# A nanobody against an Arc family DNA-binding protein

A lone cysteine sat in the middle of the site, on a helix otherwise crowded with charged side chains. It belonged to our target, an Arc family DNA-binding protein from *Paracoccus*, whose sequence here may represent just one domain. The binder was a 113-residue nanobody. Every structure was computed, and every verdict on binding came from a predicted interface, with nothing measured.

Target sequence: MHRDRRQWKVSTPMPRAQVNRESDRFMLRLPEGMRNRIRVAAEANNRSMNSEMVSALEEKYPSPRIDEAVCDAIRNIEVAIDGFSSSPPSVENAKIITSLEANLEALRAIAKQLSPTG

Starting nanobody: QVQLQESGGGLVQPGGSLRLSCAASGTISSILLMGWYRQAPGKERELVASISKSDRTYYAESVEGRFTISRDNVKNTLYLQMNSLKPEDTAMYYCRDLIEQSWGQGTQVTVSS

Backbone model:
Amino acid sequence: MHRDRRQWKVSTPMPRAQVNRESDRFMLRLPEGMRNRIRVAAEANNRSMNSEMVSALEEKYPSPRIDEAVCDAIRNIEVAIDGFSSSPPSVENAKIITSLEANLEALRAIAKQLSPTG
Amino acid sequence: QVQLQESGGGLVQPGGSLRLSCAASGTISSILLMGWYRQAPGKERELVASISKSDRTYYAESVEGRFTISRDNVKNTLYLQMNSLKPEDTAMYYCRDLIEQSWGQGTQVTVSS
Repeated sequence: MHRDRRQWKVSTPMPRAQVNRESDRFMLRLPEGMRNRIRVAAEANNRSMNSEMVSALEEKYPSPRIDEAVCDAIRNIEVAIDGFSSSPPSVENAKIITSLEANLEALRAIAKQLSPTG
Repeated sequence: QVQLQESGGGLVQPGGSLRLSCAASGTISSILLMGWYRQAPGKERELVASISKSDRTYYAESVEGRFTISRDNVKNTLYLQMNSLKPEDTAMYYCRDLIEQSWGQGTQVTVSS
């Protein structure tokens, strides 16, 4: 077994600052054997070690952009419901509101998964 | 269950200002999306402003430029600063966690000469 590449010596812990992926490089100190375990998992998933690590980190630290997209969708649907509720009642408006409320419930469930509390 | 308590409403003349406060029982900095709703007499509730956990804001067209939503994580309080108030801003104002769907009891704002 051989390493697919040598790049960086680990020198400092990961900073807590927010940086976009294209500009963010850092050195990570790994315990003995972890690099190989990551490599084996990456091969099993048909992807690079970098992609394997990023996937694991994204599960632990979801992108703020996804959180904001879900929040934007929730807010937009709330505004749409306000608009239809302010219109004269109709069977069509009632059906639209019901559909929007179902979408809203689904988005709220997603939001709770992205930012668990308690 | 998160509890929300609004305050700061009152009677004000047109052109005046008020600041609404919303105290939360839970940690406000962890709430993903919060906002202020209002309900005028004979009308449905409408979203006036919202703020996300990362401080992205939204304002209804009718209040943009006059109202400012903000939060203070140290005081655990959501605010709505309302400037240049108009009679059409008269409503019961509610604080809400848009994810957990909790509501406060509301605070009355009346804009009248």

Residue numbers run sequentially along each chain, without an antibody numbering scheme.

In the starting model, the nanobody's Leu33, in CDR1, rested on that cysteine, Cys71, and on Ile74. CDR2 faced the target's Glu68, Asp72, Arg75 and Val79, while CDR3 met Glu78, Arg108, Ala111 and Lys112. From the framework, Tyr37 hydrogen-bonded to the target's Glu78, and the backbone of Leu47 to Asp82. Each variant was compared with the parent sequence, meaning the best design up to that point.

## CDR3 and the target's helices

The first variant combined Ser50Lys in CDR2 with Arg96Gly in CDR3, and predicted binding was far weaker. The model found no reliable way to dock it. Ser50 had only grazed the target's Arg75, so lysine may have brought like charges together. Glycine, meanwhile, gave up Arg96's salt bridge to the target's Glu78. Either could have been responsible.

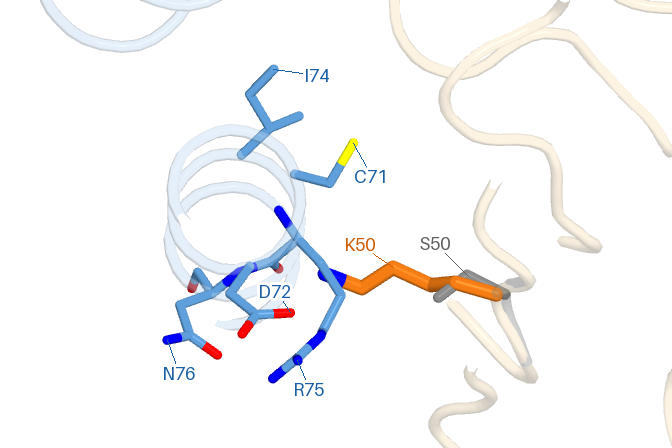
Ser50Lys laid onto the parent's pose near target Asp72 and Arg75, with the old side chain gray, the new one orange and target residues blue. Dashes in these pictures mark polar contacts in a single prediction; the discussion ignores those that don't recur across predictions.

Leu98Arg with Ile99Tyr, both in CDR3, ranked far worse. Leu98 had hydrogen-bonded through its backbone to the target's Arg108, and Ile99 had nestled against Ala111 and Lys112. No dependable complex emerged, so we could only infer that extra positive charge near Arg108, or a ring replacing the compact isoleucine, fitted poorly.

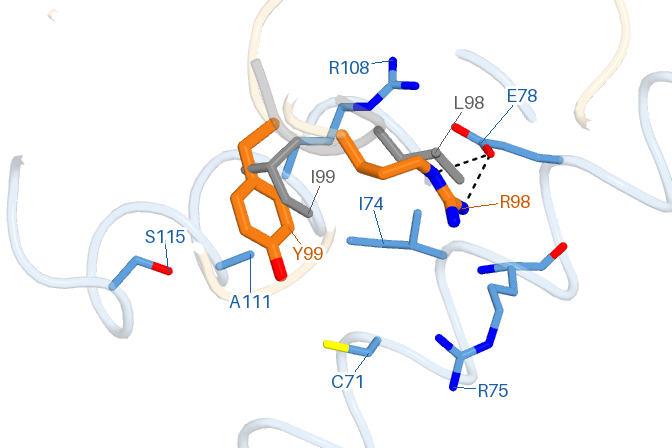
Leu98Arg and Ile99Tyr with target Glu78, Arg108 and Ala111.

Pairing Leu98Trp with Ile99Tyr also made binding much less likely, by the model. Again the docking was uncertain. This variant added no charge, which pointed toward bulk or the shared tyrosine, without separating the two.

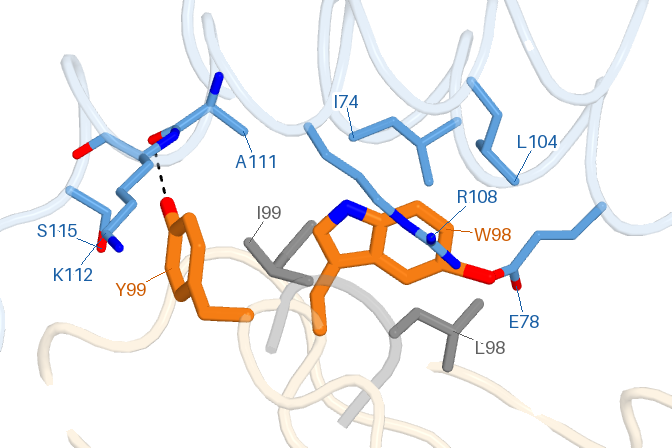
Leu98Trp and Ile99Tyr among target Ile74, Arg108, Ala111 and Lys112.

With Leu98Ala and Ile99Phe, predicted binding was weaker. Alanine kept the backbone hydrogen bond to Arg108, which evidently did not require a long side chain. Phenylalanine left the target's Lys112 and lay against Val70, Ile74, Arg108 and Ala111. However, the nanobody's Leu32 lost Ala111, and its Gln101 traded Arg108 for Glu105. The ring seemed to find room at its neighbors' expense.

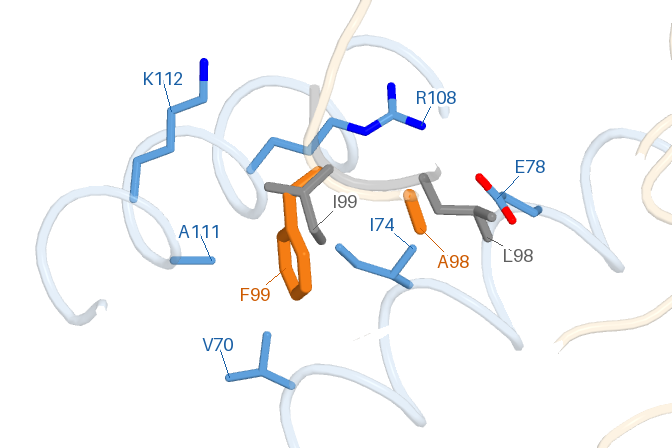
Leu98Ala and Ile99Phe with target Val70, Ile74, Arg108 and Ala111.

## CDR2 and the target's C-terminal loop

Tyr58Glu in CDR2, together with Glu100Pro in CDR3, ranked far below the parent sequence. Tyr58 had covered the target's Arg75 and Val79, and Glu100 had formed a salt bridge with Lys112. The variant could not be placed with confidence. Glutamate might have paired with Arg75, but it offered no flat face for packing, and proline both removed a charge and constrained the loop.

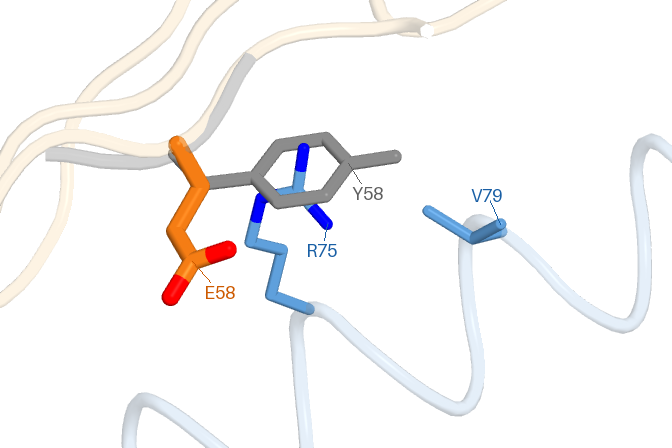
Tyr58Glu beside target Arg75 and Val79.

Lys53Arg in CDR2 and Glu100Arg in CDR3 gave stronger predicted binding. Lys53 had merely brushed the target's Ser115. Arg53 packed against Pro62, formed a salt bridge with Asp67 and hydrogen-bonded to the backbone of Leu114. Arg100 gave up the salt bridge to Lys112, but lay along that residue and bonded to the backbone of Ser115. The nanobody's Ser30 also gained a backbone hydrogen bond to Ser115.

Arginine's reach and hydrogen-bond donors plausibly suited the exposed carbonyls where the target's helix ended. Both mutations entered the parent sequence.

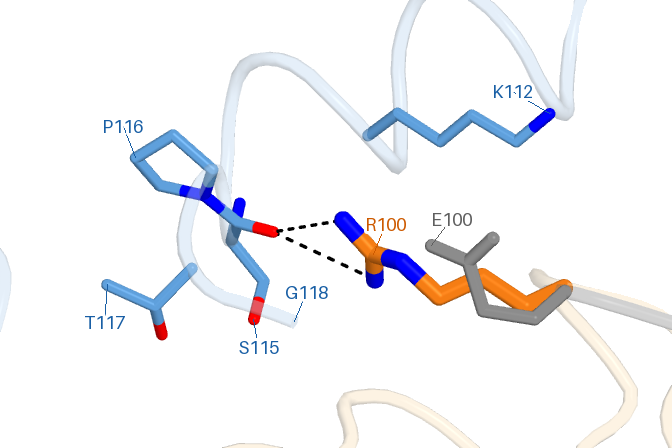
Glu100Arg with target Lys112, Ser115, Pro116 and Thr117.

Arg53Trp with Arg96Ile ranked worse than this new parent. Tryptophan contacted the target's Arg65, Asp67 and Pro116, and even hydrogen-bonded to Asp67, but the salt bridge and the bond to Leu114 were gone. Ile96 made no lasting contact in place of the bridge to Glu78. In CDR1, Ser30 lost its bond and Leu32 shifted from Asp67 and Cys71 toward Pro116. The new packing apparently did not repay those losses.

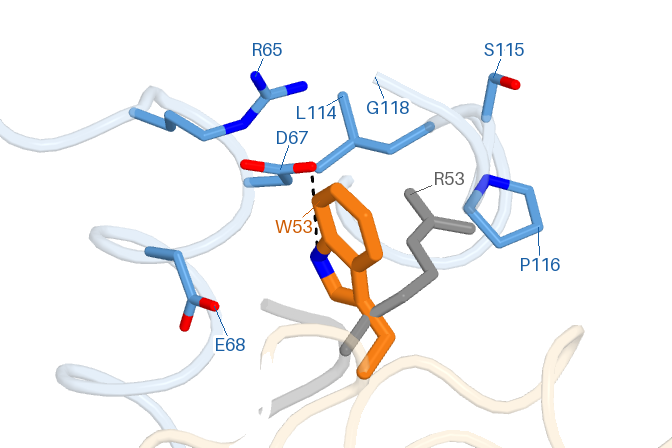
Arg53Trp near target Arg65, Asp67, Leu114 and Pro116.

The variant carrying Ser30Tyr in CDR1 and Arg96Trp was less likely to bind, by the model. Tyr30 only skimmed the target's Ser115 and Pro116, without serine's backbone hydrogen bond. Trp96 found no steady partner to replace Glu78. Each ring had added size while giving up a polar interaction.

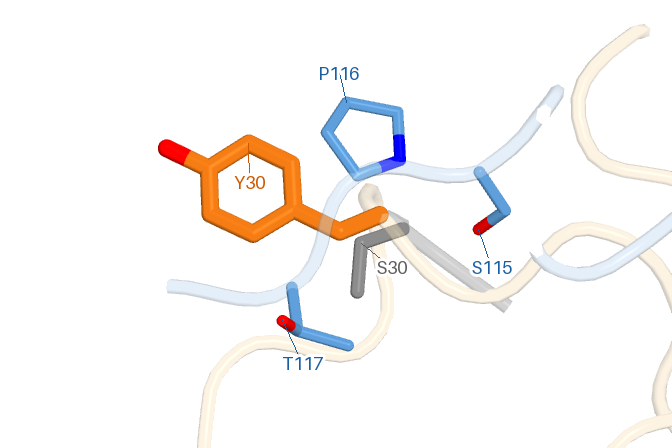
Ser30Tyr beside target Ser115, Pro116 and Thr117.

For Arg53Ile with Leu98Asp, predicted binding fell sharply, leaving no trustworthy pose. Isoleucine could not reproduce arginine's bonds to the target's Asp67 and Leu114. Aspartate at 98 might have attracted the target's Arg108, but Glu78 was also close and may have repelled it.

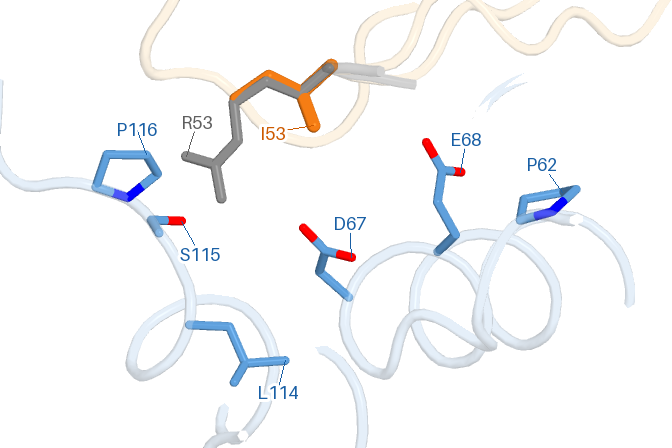
Arg53Ile with target Pro62, Asp67 and Leu114.

Ser54Tyr in CDR2, combined with Arg96Leu, ranked far worse. Ser54 had hydrogen-bonded to the target's Glu68, and a tyrosine may have crowded that turn. Leucine again removed the charge facing Glu78. With no credible complex to inspect, the contributions stayed unresolved.

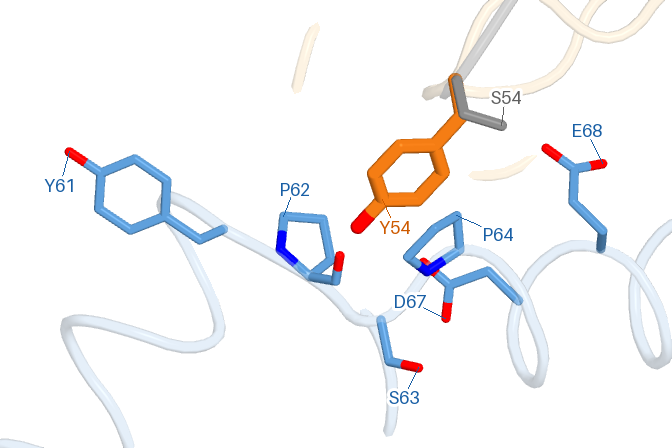
Ser54Tyr laid onto the parent's pose near target Pro62, Asp67 and Glu68.

## Around the target's Arg75 and Arg108

Ile99Trp and Gln101Asp, both in CDR3, left the nanobody far less likely to bind, by the model. Gln101 had packed against the target's Arg108 and hydrogen-bonded to it, so an acid there looked reasonable. Yet the model settled on no convincing arrangement. Tryptophan may have been too large for isoleucine's place against Ala111 and Lys112, masking any effect of the aspartate.

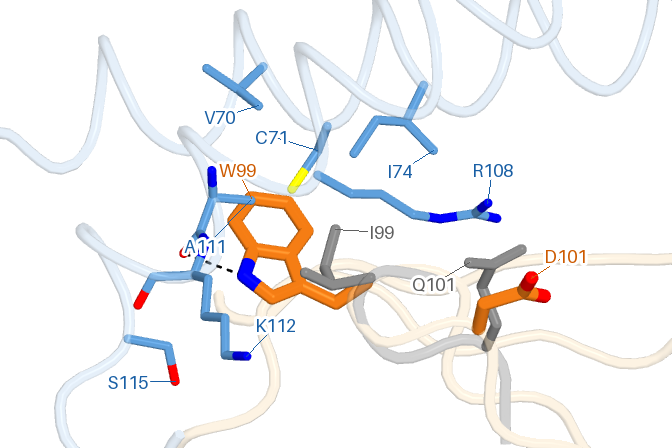
Ile99Trp and Gln101Asp with target Arg108, Ala111 and Lys112.

Tyr58Trp with Leu98Met ranked better. Trp58 covered the same target residues as tyrosine, Arg75 and Val79, and Met98 retained the backbone bond to Arg108. The framework's Glu44 lost its touch on the target's Ser85. These contacts did not explain the gain, though a broader ring and a more flexible chain may have fitted more snugly. The parent sequence took on both mutations.

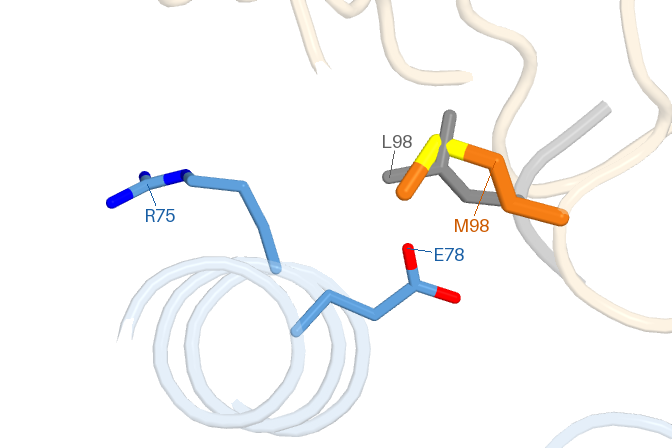
Leu98Met beside target Arg75 and Glu78.

## CDR2 and the target's Glu68

Predicted binding was much weaker for Ser50Gly with Arg56Ser, both in CDR2, and the pose became unreliable. Ser50 had scarcely reached the target's Arg75, whereas Arg56 had packed on Glu68 and formed salt bridges with Glu68 and Asp72. Losing that arginine was the more obvious explanation, although glycine could also have loosened the nanobody's strand.

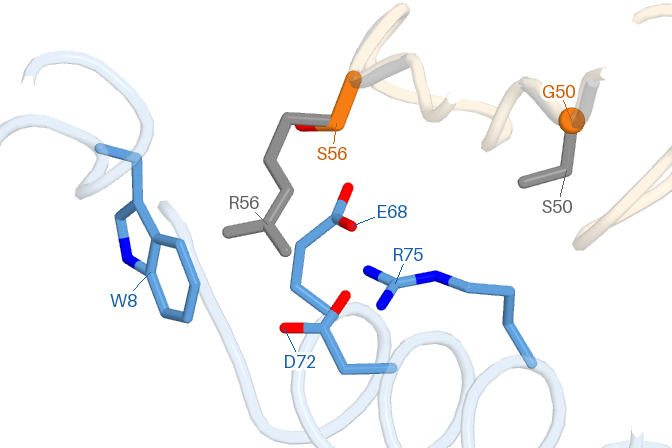
Arg56Ser and Ser50Gly laid onto the parent's pose near target Glu68, Asp72 and Arg75.

Ser54Gly with Gln101Gly made binding more likely, by the model. Serine's hydrogen bond to the target's Glu68 disappeared, as did glutamine's contacts with Arg108, and neither glycine held a steady contact. Elsewhere, Met98 now packed against the target's Glu78, and Arg100 gained a bond to the backbone of Lys112. Glycine's freedom may have let the loops settle, making their other contacts more useful. Both glycines were carried forward.

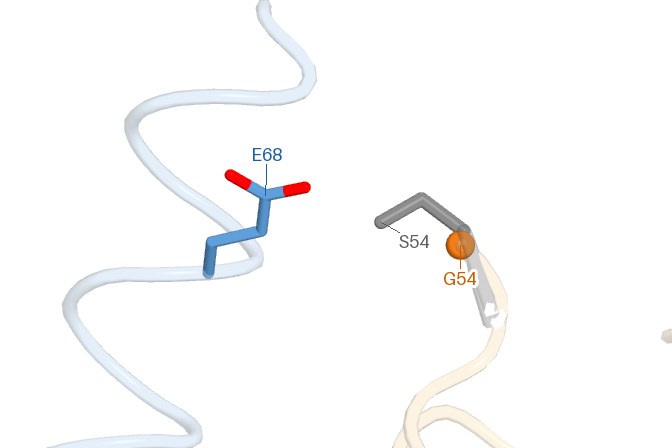
Ser54Gly next to target Glu68.

## The nonpolar patch and its surroundings

Leu33Tyr in CDR1 with Ser52Ile in CDR2 ranked far worse. Leu33 had sat on the target's Cys71 and Ile74, while Ser52 by now only grazed Cys71. No clear docking survived. Enlarging two side chains over the same stretch of helix may have held the surfaces apart.

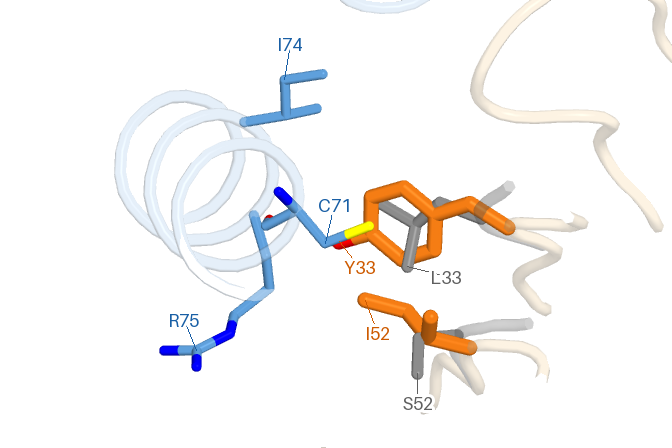
Leu33Tyr and Ser52Ile laid onto the parent's pose over target Cys71, Ile74 and Arg75.

Leu33Phe with Arg100Gln weakened predicted binding greatly. Phenylalanine still reached the target's Cys71 and Ile74, but the neighboring Leu32 lost Asp67, Cys71 and Ala111. Arg100 had bonded to Ser115 and to the backbones of Lys112 and Ser115, while packing on Lys112 and Thr117. The shorter glutamine just brushed Lys112. The center and the edge of the interface had both lost contacts, so neither mutation could take all the blame.

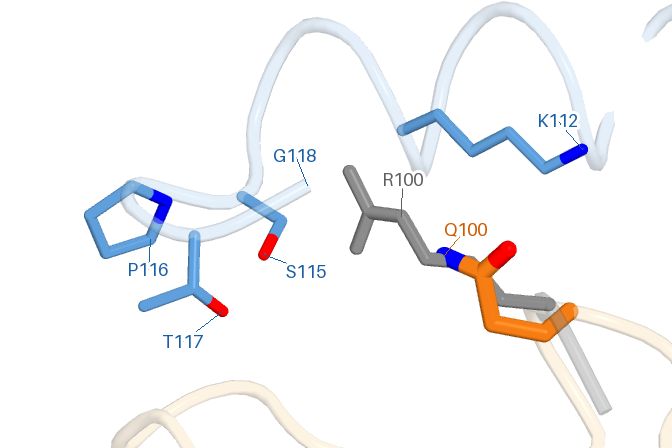
Arg100Gln with target Lys112, Ser115 and Thr117.

Trp58Glu with Ile99Tyr was far less likely to bind, by the model, which gave it no secure pose. Glutamate removed the ring over the target's Arg75 and Val79, and tyrosine replaced the compact side chain against Ala111 and Lys112. Both substitutions had appeared in poorly ranked variants before, though never alone.

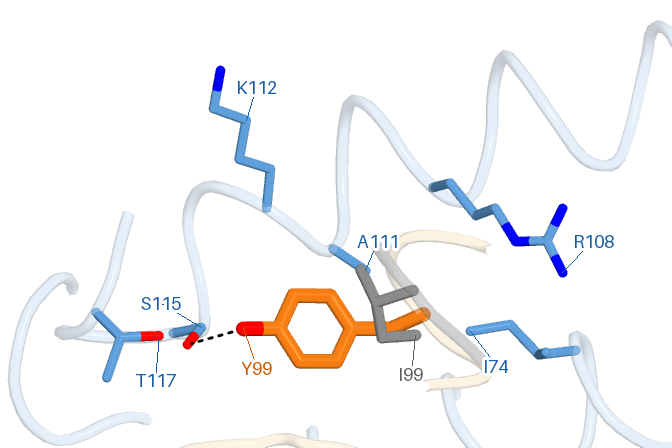
Ile99Tyr among target Ile74, Arg108, Ala111 and Lys112.

## The whole interface

The best design carried Lys53Arg, Ser54Gly, Tyr58Trp, Leu98Met, Glu100Arg and Gln101Gly. It ranked far better than the start, and its interface was predicted with confidence.

Final nanobody: QVQLQESGGGLVQPGGSLRLSCAASGTISSILLMGWYRQAPGKERELVASISRGDRTWYAESVEGRFTISRDNVKNTLYLQMNSLKPEDTAMYYCRDMIRGSWGQGTQVTVSS

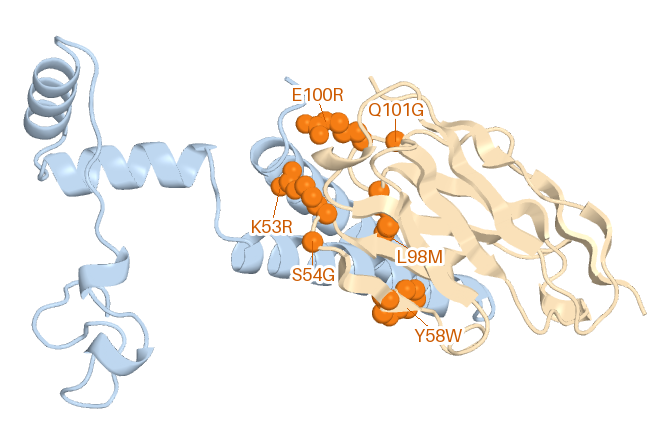
The final complex, with the target pale blue, the nanobody pale orange and side chains that differ from the start as orange spheres.

What did this target want? Because mutations came in pairs, each preference remained an inference. At the center, the predictions favored aliphatic side chains of modest size: the nanobody's Leu32, Leu33 and Ile99 over the target's Cys71, Ile74 and Ala111. Position 58 suited a broad aromatic ring over Arg75 and Val79. Position 98 suited methionine, packing on Glu78 while its backbone bonded to Arg108. The framework's Tyr37 and Leu47 kept their bonds to Glu78 and Asp82.

Around that center, the predictions favored arginines: Arg53 for the target's Asp67 and the Leu114 backbone, Arg56 for Glu68 and Asp72, and Arg100 for the backbone at Lys112 and Ser115. Every variant replacing Arg96 ranked worse too, although that residue lay near the target's Arg108 and no longer bridged to Glu78 in the final model. Glycines at 54 and 101 were favored together.

The changes to avoid, by these predictions, were aromatic rings at 33 or 99, glutamate at 58, a charged residue at 98, and the loss of any of those arginines.